Engineer: The surface in question is a mostly helical face of the bacterial flagellar biosynthesis regulator FlhF, possibly just one domain of it, and the binder covering it is a nanobody. These are the two chains, numbered sequentially as shown rather than by an antibody scheme.

Target, FlhF: MFNNPLKAYQAVESATLDGRALEASLLIKSAARMAAVQQNWDAPEREAMLDESLRYNLRLWTVFQAEMANKDNPIPAEIKRNLLSLSAFVDKRTFEAISYPEPAKLDILIAINRNIAAGLQPVSNSAVAP

Starting nanobody: QVQLQESGGGLVQTGGSLRLSCKASGRTSSINSMAWSRQAPGKQREFVASILLGNGITYYSGSVKGRFTVSRDNAKETVYLQMNDLKPEDSAVYYCAARAVYSSGGELVVEFYWGRGTQVTVSS

The predicted pose of the binder on its target:
């Protein structure tokens, strides 16, 4: 059982915290890494930073793809379908960004991560900062 | 660890069809998705189509949607690009790409692999 690396990874992520809260924090971290690449597009290490940030983001979305394909997952089918479509888009945009890097290509990846993360956290109105 | 070999390119007249193949070899069980991109002389490389191998979800660029179809043959470890109603603006070198995911030391590792490309030329 625990010699299956994907299952072990998923078990640790889900069992140690509310999986949704942990997933949200990782999505925010990934968005921040991609935004840092955008803000440092002319840096000499930009190519390596871009590659690292996109690989990190794809690791997260690969886990989400596996969770959404798991029929024992209690998430409503419509939400699973939408998240799978988003994961396919994330995959597609990543191929585009690697094929011809432009900082604007990261905009939608950053936005997707932030929006999904907000939906995974307990609802709080934006009145936290009145 | 993954090698990609494109084939099926060539010369075809406007309105014609071609089927490109991308055969994967090596650590192919680790491949999560495959994609096609293309580059014409003097133009930037552009995304054409992709497929997630776990669930079969596909994406197409707007310029090829409705004319091109990406598909997979699991037994041959091959992804295809069926190109119908070809236009001169489809002339390019077509590249296959793969994204692999595997576990190393308890962590997921993502790797990208690229083919060498195959030329498609559509004559008027």
């Amino acid at each position: 059982m625990f010699n299956n690396p994907l299952k072990a990874y998923q078990a640790v992520e889900s069992a140690t915290l509310d999986g949704r809260a942990l997933e949200a924090s990782l999505l925010i971290k990934s968005a921040a890494r991609m935004a840092a690449v955008q803000q440092n597009w002319d840096a000499p290490e930009r190519e390596a930073m871009l590659d690292e940030s996109l690989r990190y983001n794809l690791r997260l979305w690969t886990v989400f793809q596996a969770e959404m394909a798991n029929k024992d997952n209690p998430i409503p089918a419509e939400i699973k379908r939408n998240l799978l479509s988003l994961s396919a888009f994330v995959d597609k945009r990543t191929f585009e960004a690697i094929s011809y890097p432009e900082p604007a290509k990261l905009d939608i990846l950053i936005a997707i991560n932030r929006n999904i993360a907000a939906g995974l956290q307990p609802v709080s109105n934006s009145a936290v900062a009145p | 660890q993954v090698q990609l070999q494109e084939s099926g390119g060539g010369l075809v007249q406007t309105g014609g069809s071609l089927r490109l193949s991308c055969k994967a070899s090596g650590r192919t069980s680790s491949i999560n998705s495959m994609a096609w991109s293309r580059q014409a002389p003097g133009k930037q490389r552009e995304f054409v189509a992709s497929i997630l191998l776990g669930n079969g979800i596909t994406y197409y660029s707007g310029s090829v949607k409705g004319r091109f179809t990406v598909s997979r043959d699991n037994a041959k470890e091959t992804v295809y690009l069926q190109m119908n109603d070809l236009k001169p603006e489809d002339s390019a070198v077509y590249y296959c790409a793969a994204r692999a995911v595997y576990s190393s030391g308890g962590e997921l590792v993502v790797e990208f692999y690229w083919g060498r490309g195959t030329q498609v030329t559509v004559s008027s």

What does that surface offer, and how far can the results be trusted?

Analyst: The target supplies two helical stretches, D51 to Q65 and L84 to S99, plus Y100 in a loop. Greasy side chains (L54, L58, A88, F95, I98) sit among charged ones: R55, R59 and K92 are positive, D91 and E96 negative. The nanobody reaches them with all three CDRs and some framework. The structures are computed, and so is every verdict on binding, which reflects how a prediction model scored the interface; nothing here is measured.

Engineer: Start with V110L in CDR3. In the starting design, V110 makes a backbone H-bond to target R55 and packs against R55, L58 and R59. What does one more carbon do?

Analyst: The variant is predicted to bind far worse, so the starting design remains the current lead. The model finds no placement it trusts, which leaves no new contacts to read. Leucine may simply be too large for this spot.

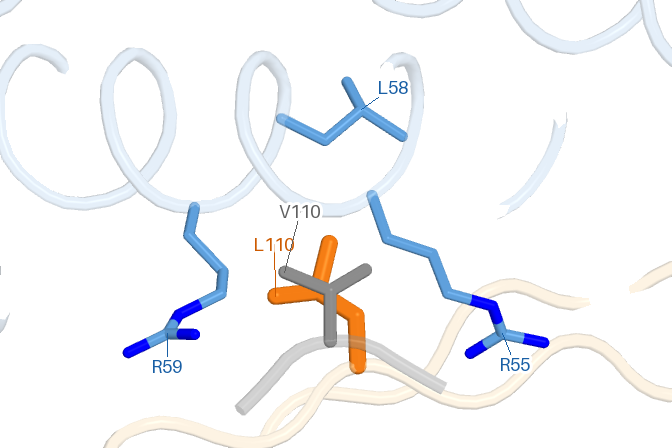
Close-up of V110L near target residues R55, L58 and R59, with the old side chain gray, the new one orange and the target blue. Each close-up shows one of several predicted models, with close polar atoms joined by dashes; the text counts only contacts that most of the models share.

Engineer: Now S33E/A97M. S33, in CDR1, H-bonds to target D91, and A97, in CDR3, packs on F95.

Analyst: By the score it is far inferior, and the lead stands. Again the pose is unreliable. Glutamate would put a negative charge beside the negative D91, a plausible source of repulsion, but the larger methionine arrives at the same time and the two effects can't be separated.

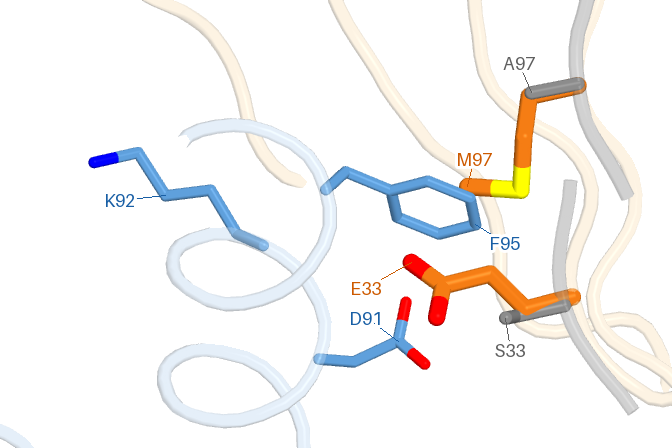
Close-up of S33E/A97M laid onto the earlier design's pose, with target residues D91, K92 and F95.

Engineer: Next is a four-part variant, L52A/S103Y/L108S/V110K. L52 in CDR2 packs on Q65, A88 and D91. In CDR3, L108 makes a backbone H-bond to R59, V110 contacts R55, L58 and R59, and S103 has no steady contact.

Analyst: Predicted affinity falls sharply, and the lead is unchanged. No dependable interface is modelled. One likely contributor is K110, a positive charge placed close to R55 and R59, though any of the four substitutions could share the blame.

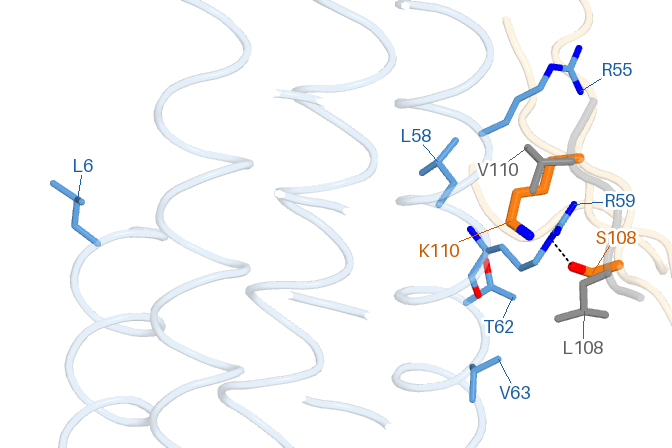
Close-up of V110K and L108S with target residues L6, R55, L58, R59, T62 and V63.

Engineer: N55Y, also in CDR2, is a single substitution. N55 makes only a slight contact with target L84. Does a big aromatic side chain change anything?

Analyst: Yes, this variant is predicted to bind better and becomes the current lead. Y55 H-bonds to the backbone of Q65 and packs on Q65, A69 and L84. The wider contact of a large, partly greasy ring probably accounts for the gain.

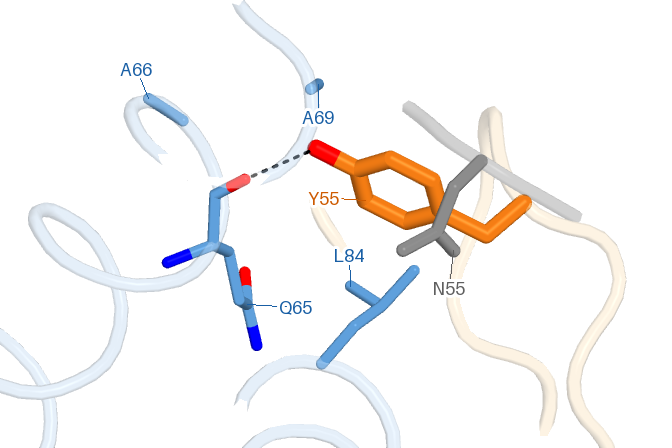
Close-up of N55Y with target residues Q65, A66, A69 and L84.

Engineer: With Y55 in place, take L52R. L52 now packs on target Q65 and A88, and D91 is close by.

Analyst: The prediction is far worse, and the Y55 design stays in the lead. The pose is lost. The binder's R99 already forms a salt bridge with D91, so a second arginine in the same area may bring unwelcome positive charge.

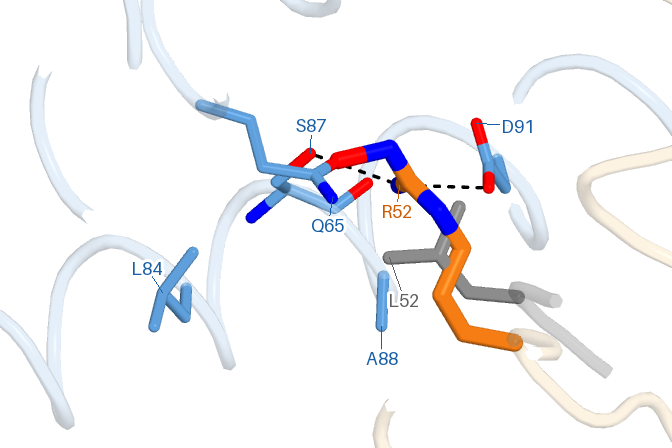
Close-up of L52R with target residues Q65, L84, S87, A88 and D91.

Engineer: Y55T trims the new tyrosine, which holds the Q65 backbone and packs on Q65, A69 and L84.

Analyst: Predicted affinity hardly moves, so Y55 is kept. T55 packs only on L84. The contacts don't explain why losing the others costs so little.

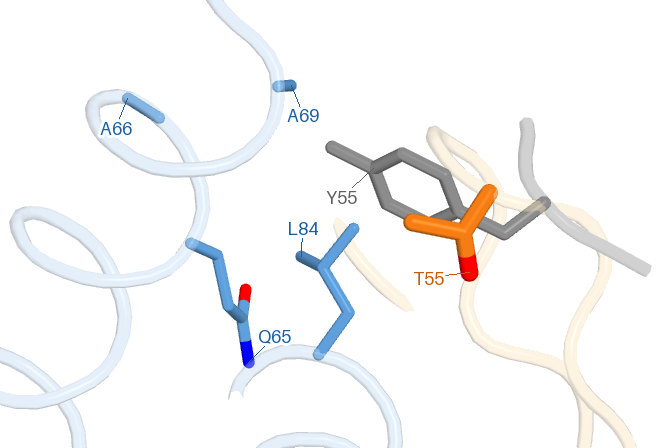
Close-up of Y55T with target residues Q65, A66, A69 and L84.

Engineer: On to F112W, one aromatic for another in CDR3. F112 packs on target R55, L58, T94 and I98.

Analyst: The two are roughly level by the score, and F112 stays. W112 keeps all four contacts and adds L54 and F95. A broad aromatic side chain seems to be what matters here, with the extra size adding little.

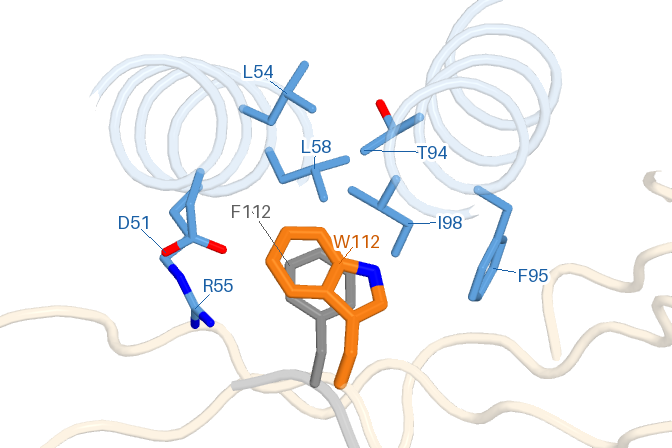
Close-up of F112W with target residues D51, L54, R55, L58, T94, F95 and I98.

Engineer: S33N returns to the CDR1 serine that H-bonds to D91. This time the replacement is polar and uncharged.

Analyst: It is still predicted to bind far worse, and the lead holds. The model can't place the variant reliably. With charge out of the picture, asparagine's extra bulk is the likelier problem.

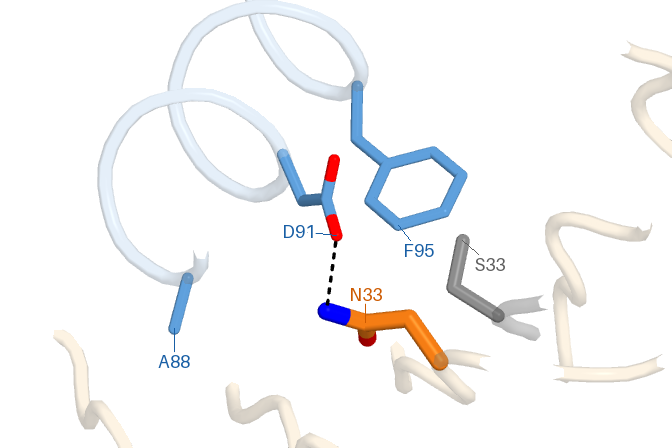
Close-up of S33N with target residues A88, D91 and F95.

Engineer: Now a pair, L52R/R99Y. L52 packs on Q65 and A88. R99, in CDR3, packs on L58, H-bonds to T62 and forms the salt bridge with D91.

Analyst: The pair is far superior by the score and becomes the current lead. R52 takes over the salt bridge with D91 and H-bonds to Q65, while Y99 packs on L58, D91 and F95 and H-bonds to D91. N32 also gains an H-bond to T62, though Y55 loses its bond to the Q65 backbone. L52R failed while R99 was present, so removing that second positive charge probably helps; R99Y was never tried alone.

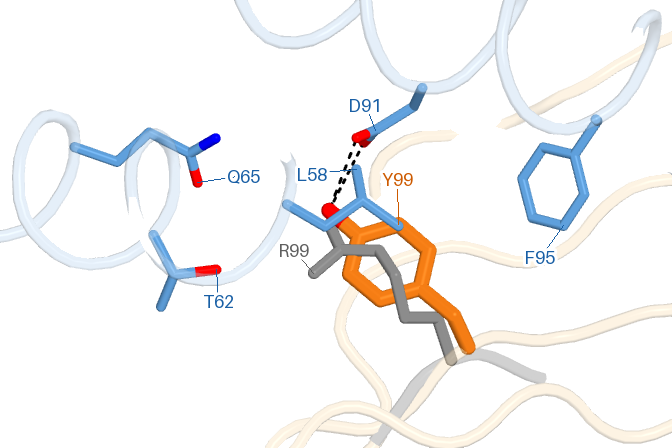
Close-up of R99Y with target residues L58, T62, Q65, D91 and F95.

Engineer: Four substitutions follow: Y55N/V101A/Y102F/E111Y. Y55 now packs only on L84, V101 packs on T62, Y102 has no steady contact, and E111 forms a salt bridge with R55.

Analyst: Predicted affinity rises, and this variant takes the lead. That is surprising from the edited positions alone: N55, A101 and Y111 make only slight contacts, and F102 none that lasts. The gains lie elsewhere, where R45 H-bonds to the backbone of I98 and S99, and R52 to the backbone of S87. Which substitution is responsible can't be told.

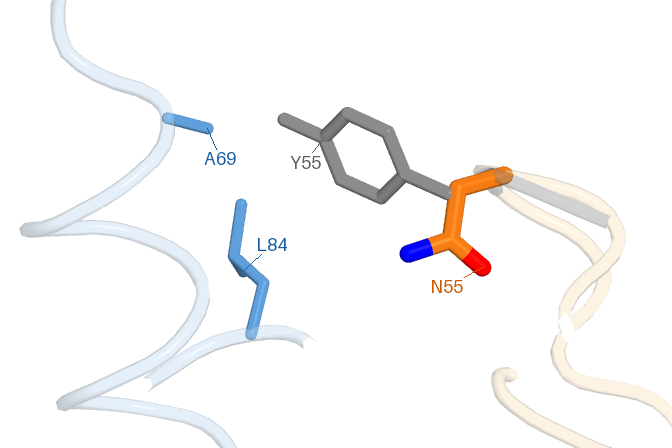
Close-up of Y55N with target residues A69 and L84.

Engineer: Against that lead comes S50T/Y59R, both in CDR2. S50 packs on F95, and Y59 packs on A88, F89 and K92.

Analyst: There is no real change in the prediction, and the lead stays put. T50 touches K92 as well as F95. R59 H-bonds to S85, both side chain and backbone, and keeps A88 and K92 but drops F89. The N32 bond to T62 also goes, so gains and losses may roughly cancel.

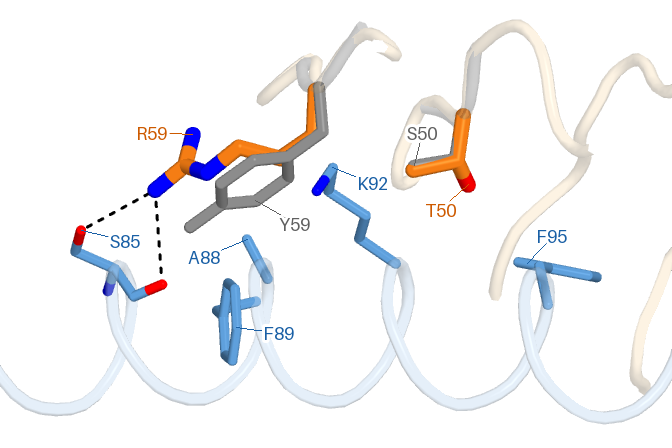
Close-up of Y59R and S50T, with the old binder laid onto the new pose and target residues S85, A88, F89, K92 and F95.

Engineer: Y59T/E107Y shrinks the same tyrosine and swaps a CDR3 glutamate that only grazes R59.

Analyst: This one scores about even with the lead, which is retained. T59 packs on K92 alone, and Y107 has no steady contact. Y60 gains a backbone H-bond to K92, which may offset part of the loss.

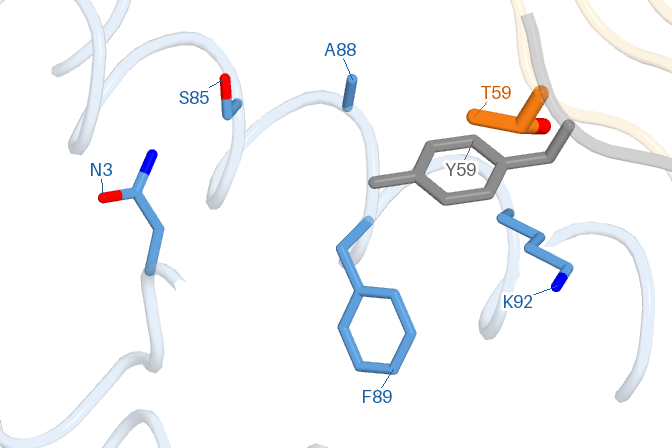
Close-up of Y59T with target residues N3, S85, A88, F89 and K92.

Engineer: What about Y59F/A98E/L108F/V109D? Y59 has the contacts already described. A98 grazes F95, L108 makes its backbone H-bond to R59 and packs on R59 and T62, and V109 has no steady contact.

Analyst: The variant is far inferior by the score, so the lead survives. Yet the pose holds: F59 keeps every packing contact, and F108 keeps the backbone bond while packing on T62 and V63. H-bonds from N32 to T62, S37 to S99 and R45 to the I98 backbone disappear. Those losses don't clearly explain so large a drop, and no single substitution can be blamed.

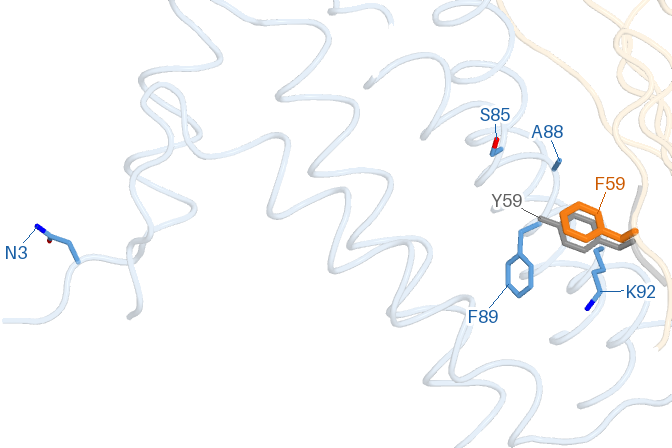
Close-up of Y59F with target residues N3, S85, A88, F89 and K92.

Engineer: L108R/Y111E puts arginine at that same leucine and glutamate at Y111, which only grazes R55.

Analyst: Predicted binding is essentially unchanged, and the lead is kept. R108 retains the backbone bond to R59 and H-bonds to T62. E111 forms a salt bridge with R55, as opposite charges should, but R52 loses its H-bond to Q65 and R45 its bond to the I98 backbone. The exchange looks close to even.

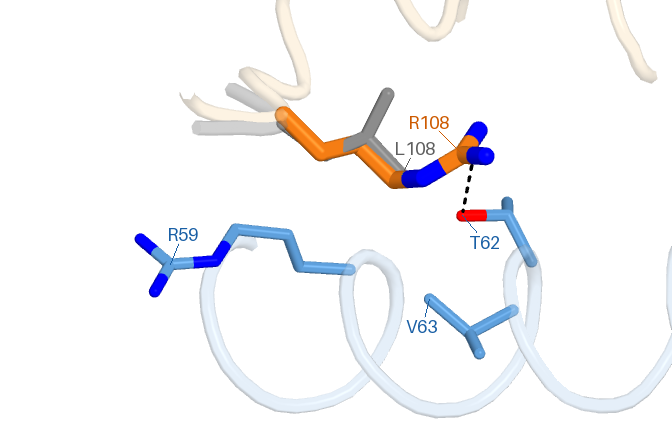
Close-up of L108R with target residues R59, T62 and V63.

Engineer: Then A35T/I57R/T58G/Y111A. A35 packs on F95, I57 packs on S85 and A88, T58 has no steady contact, and Y111 grazes R55.

Analyst: It is predicted to bind far worse and is not carried forward. No trustworthy pose remains. Swapping greasy I57 for a charged arginine beside A88 is a reasonable suspect, but the four changes can't be untangled.

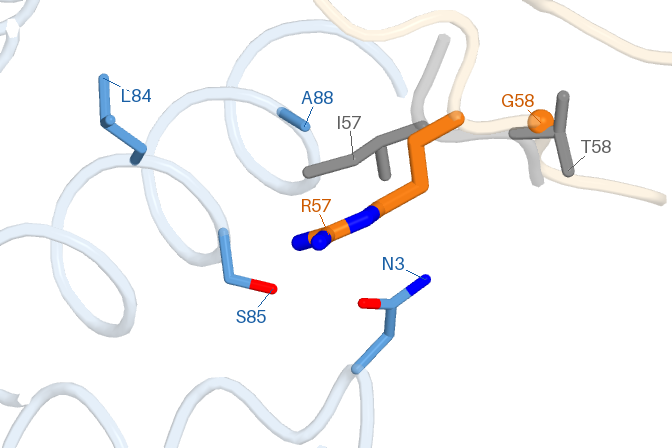
Close-up of I57R and T58G laid onto the earlier design's pose, with target residues N3, L84, S85 and A88.

Engineer: Which design finishes in front, then?

Analyst: The one that gained Y55N/V101A/Y102F/E111Y on top of L52R/R99Y. Position 55 is back to its original asparagine, so it differs from the start by L52R, R99Y, V101A, Y102F and E111Y. It is predicted to bind far better than the starting design.

Final design: QVQLQESGGGLVQTGGSLRLSCKASGRTSSINSMAWSRQAPGKQREFVASIRLGNGITYYSGSVKGRFTVSRDNAKETVYLQMNDLKPEDSAVYYCAAYAAFSSGGELVVYFYWGRGTQVTVSS

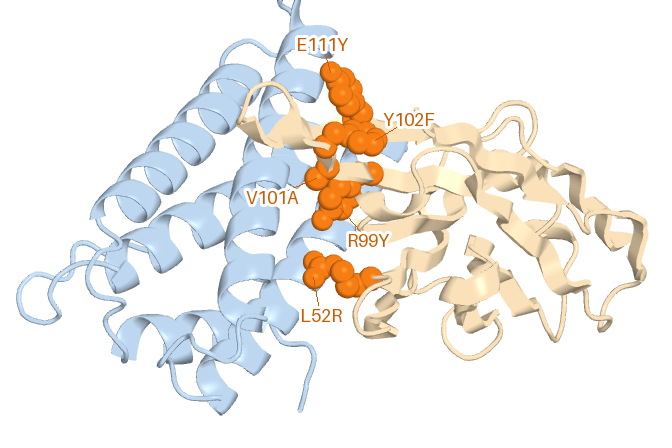
The whole final complex, with the target pale blue, the binder pale orange and the side chains that differ from the start shown as orange spheres.

Engineer: So what does this target want from a binder?

Analyst: The predictions favor a positive side chain at 52 to meet D91, partnered by an aromatic, H-bonding one at 99 that reaches L58, D91 and F95. Treat these as a pair, since R52 beside R99 fared badly. Position 33 wants to stay a small serine near D91; asparagine failed alone, glutamate alongside another change. Position 110 suits valine: leucine failed alone, and lysine failed in a group. Position 112 wants a large aromatic, either F or W, over L58 and I98.

Other positions look more forgiving. Position 55 accepts several side chains, and 59 tolerates arginine or threonine, each tested with a partner change. At 108, arginine was tolerated alongside Y111E, while serine and phenylalanine appeared only in failing groups. Small A35 and A97 against F95, and greasy I57 against A88, are best left alone, though their replacements were never tested singly. In the framework, Q44, R45 and F47 hold the far end around K92, E96, S99 and Y100, and none was varied.

Above all, avoid extra bulk at 33 or 110, and avoid crowding positive charges around D91.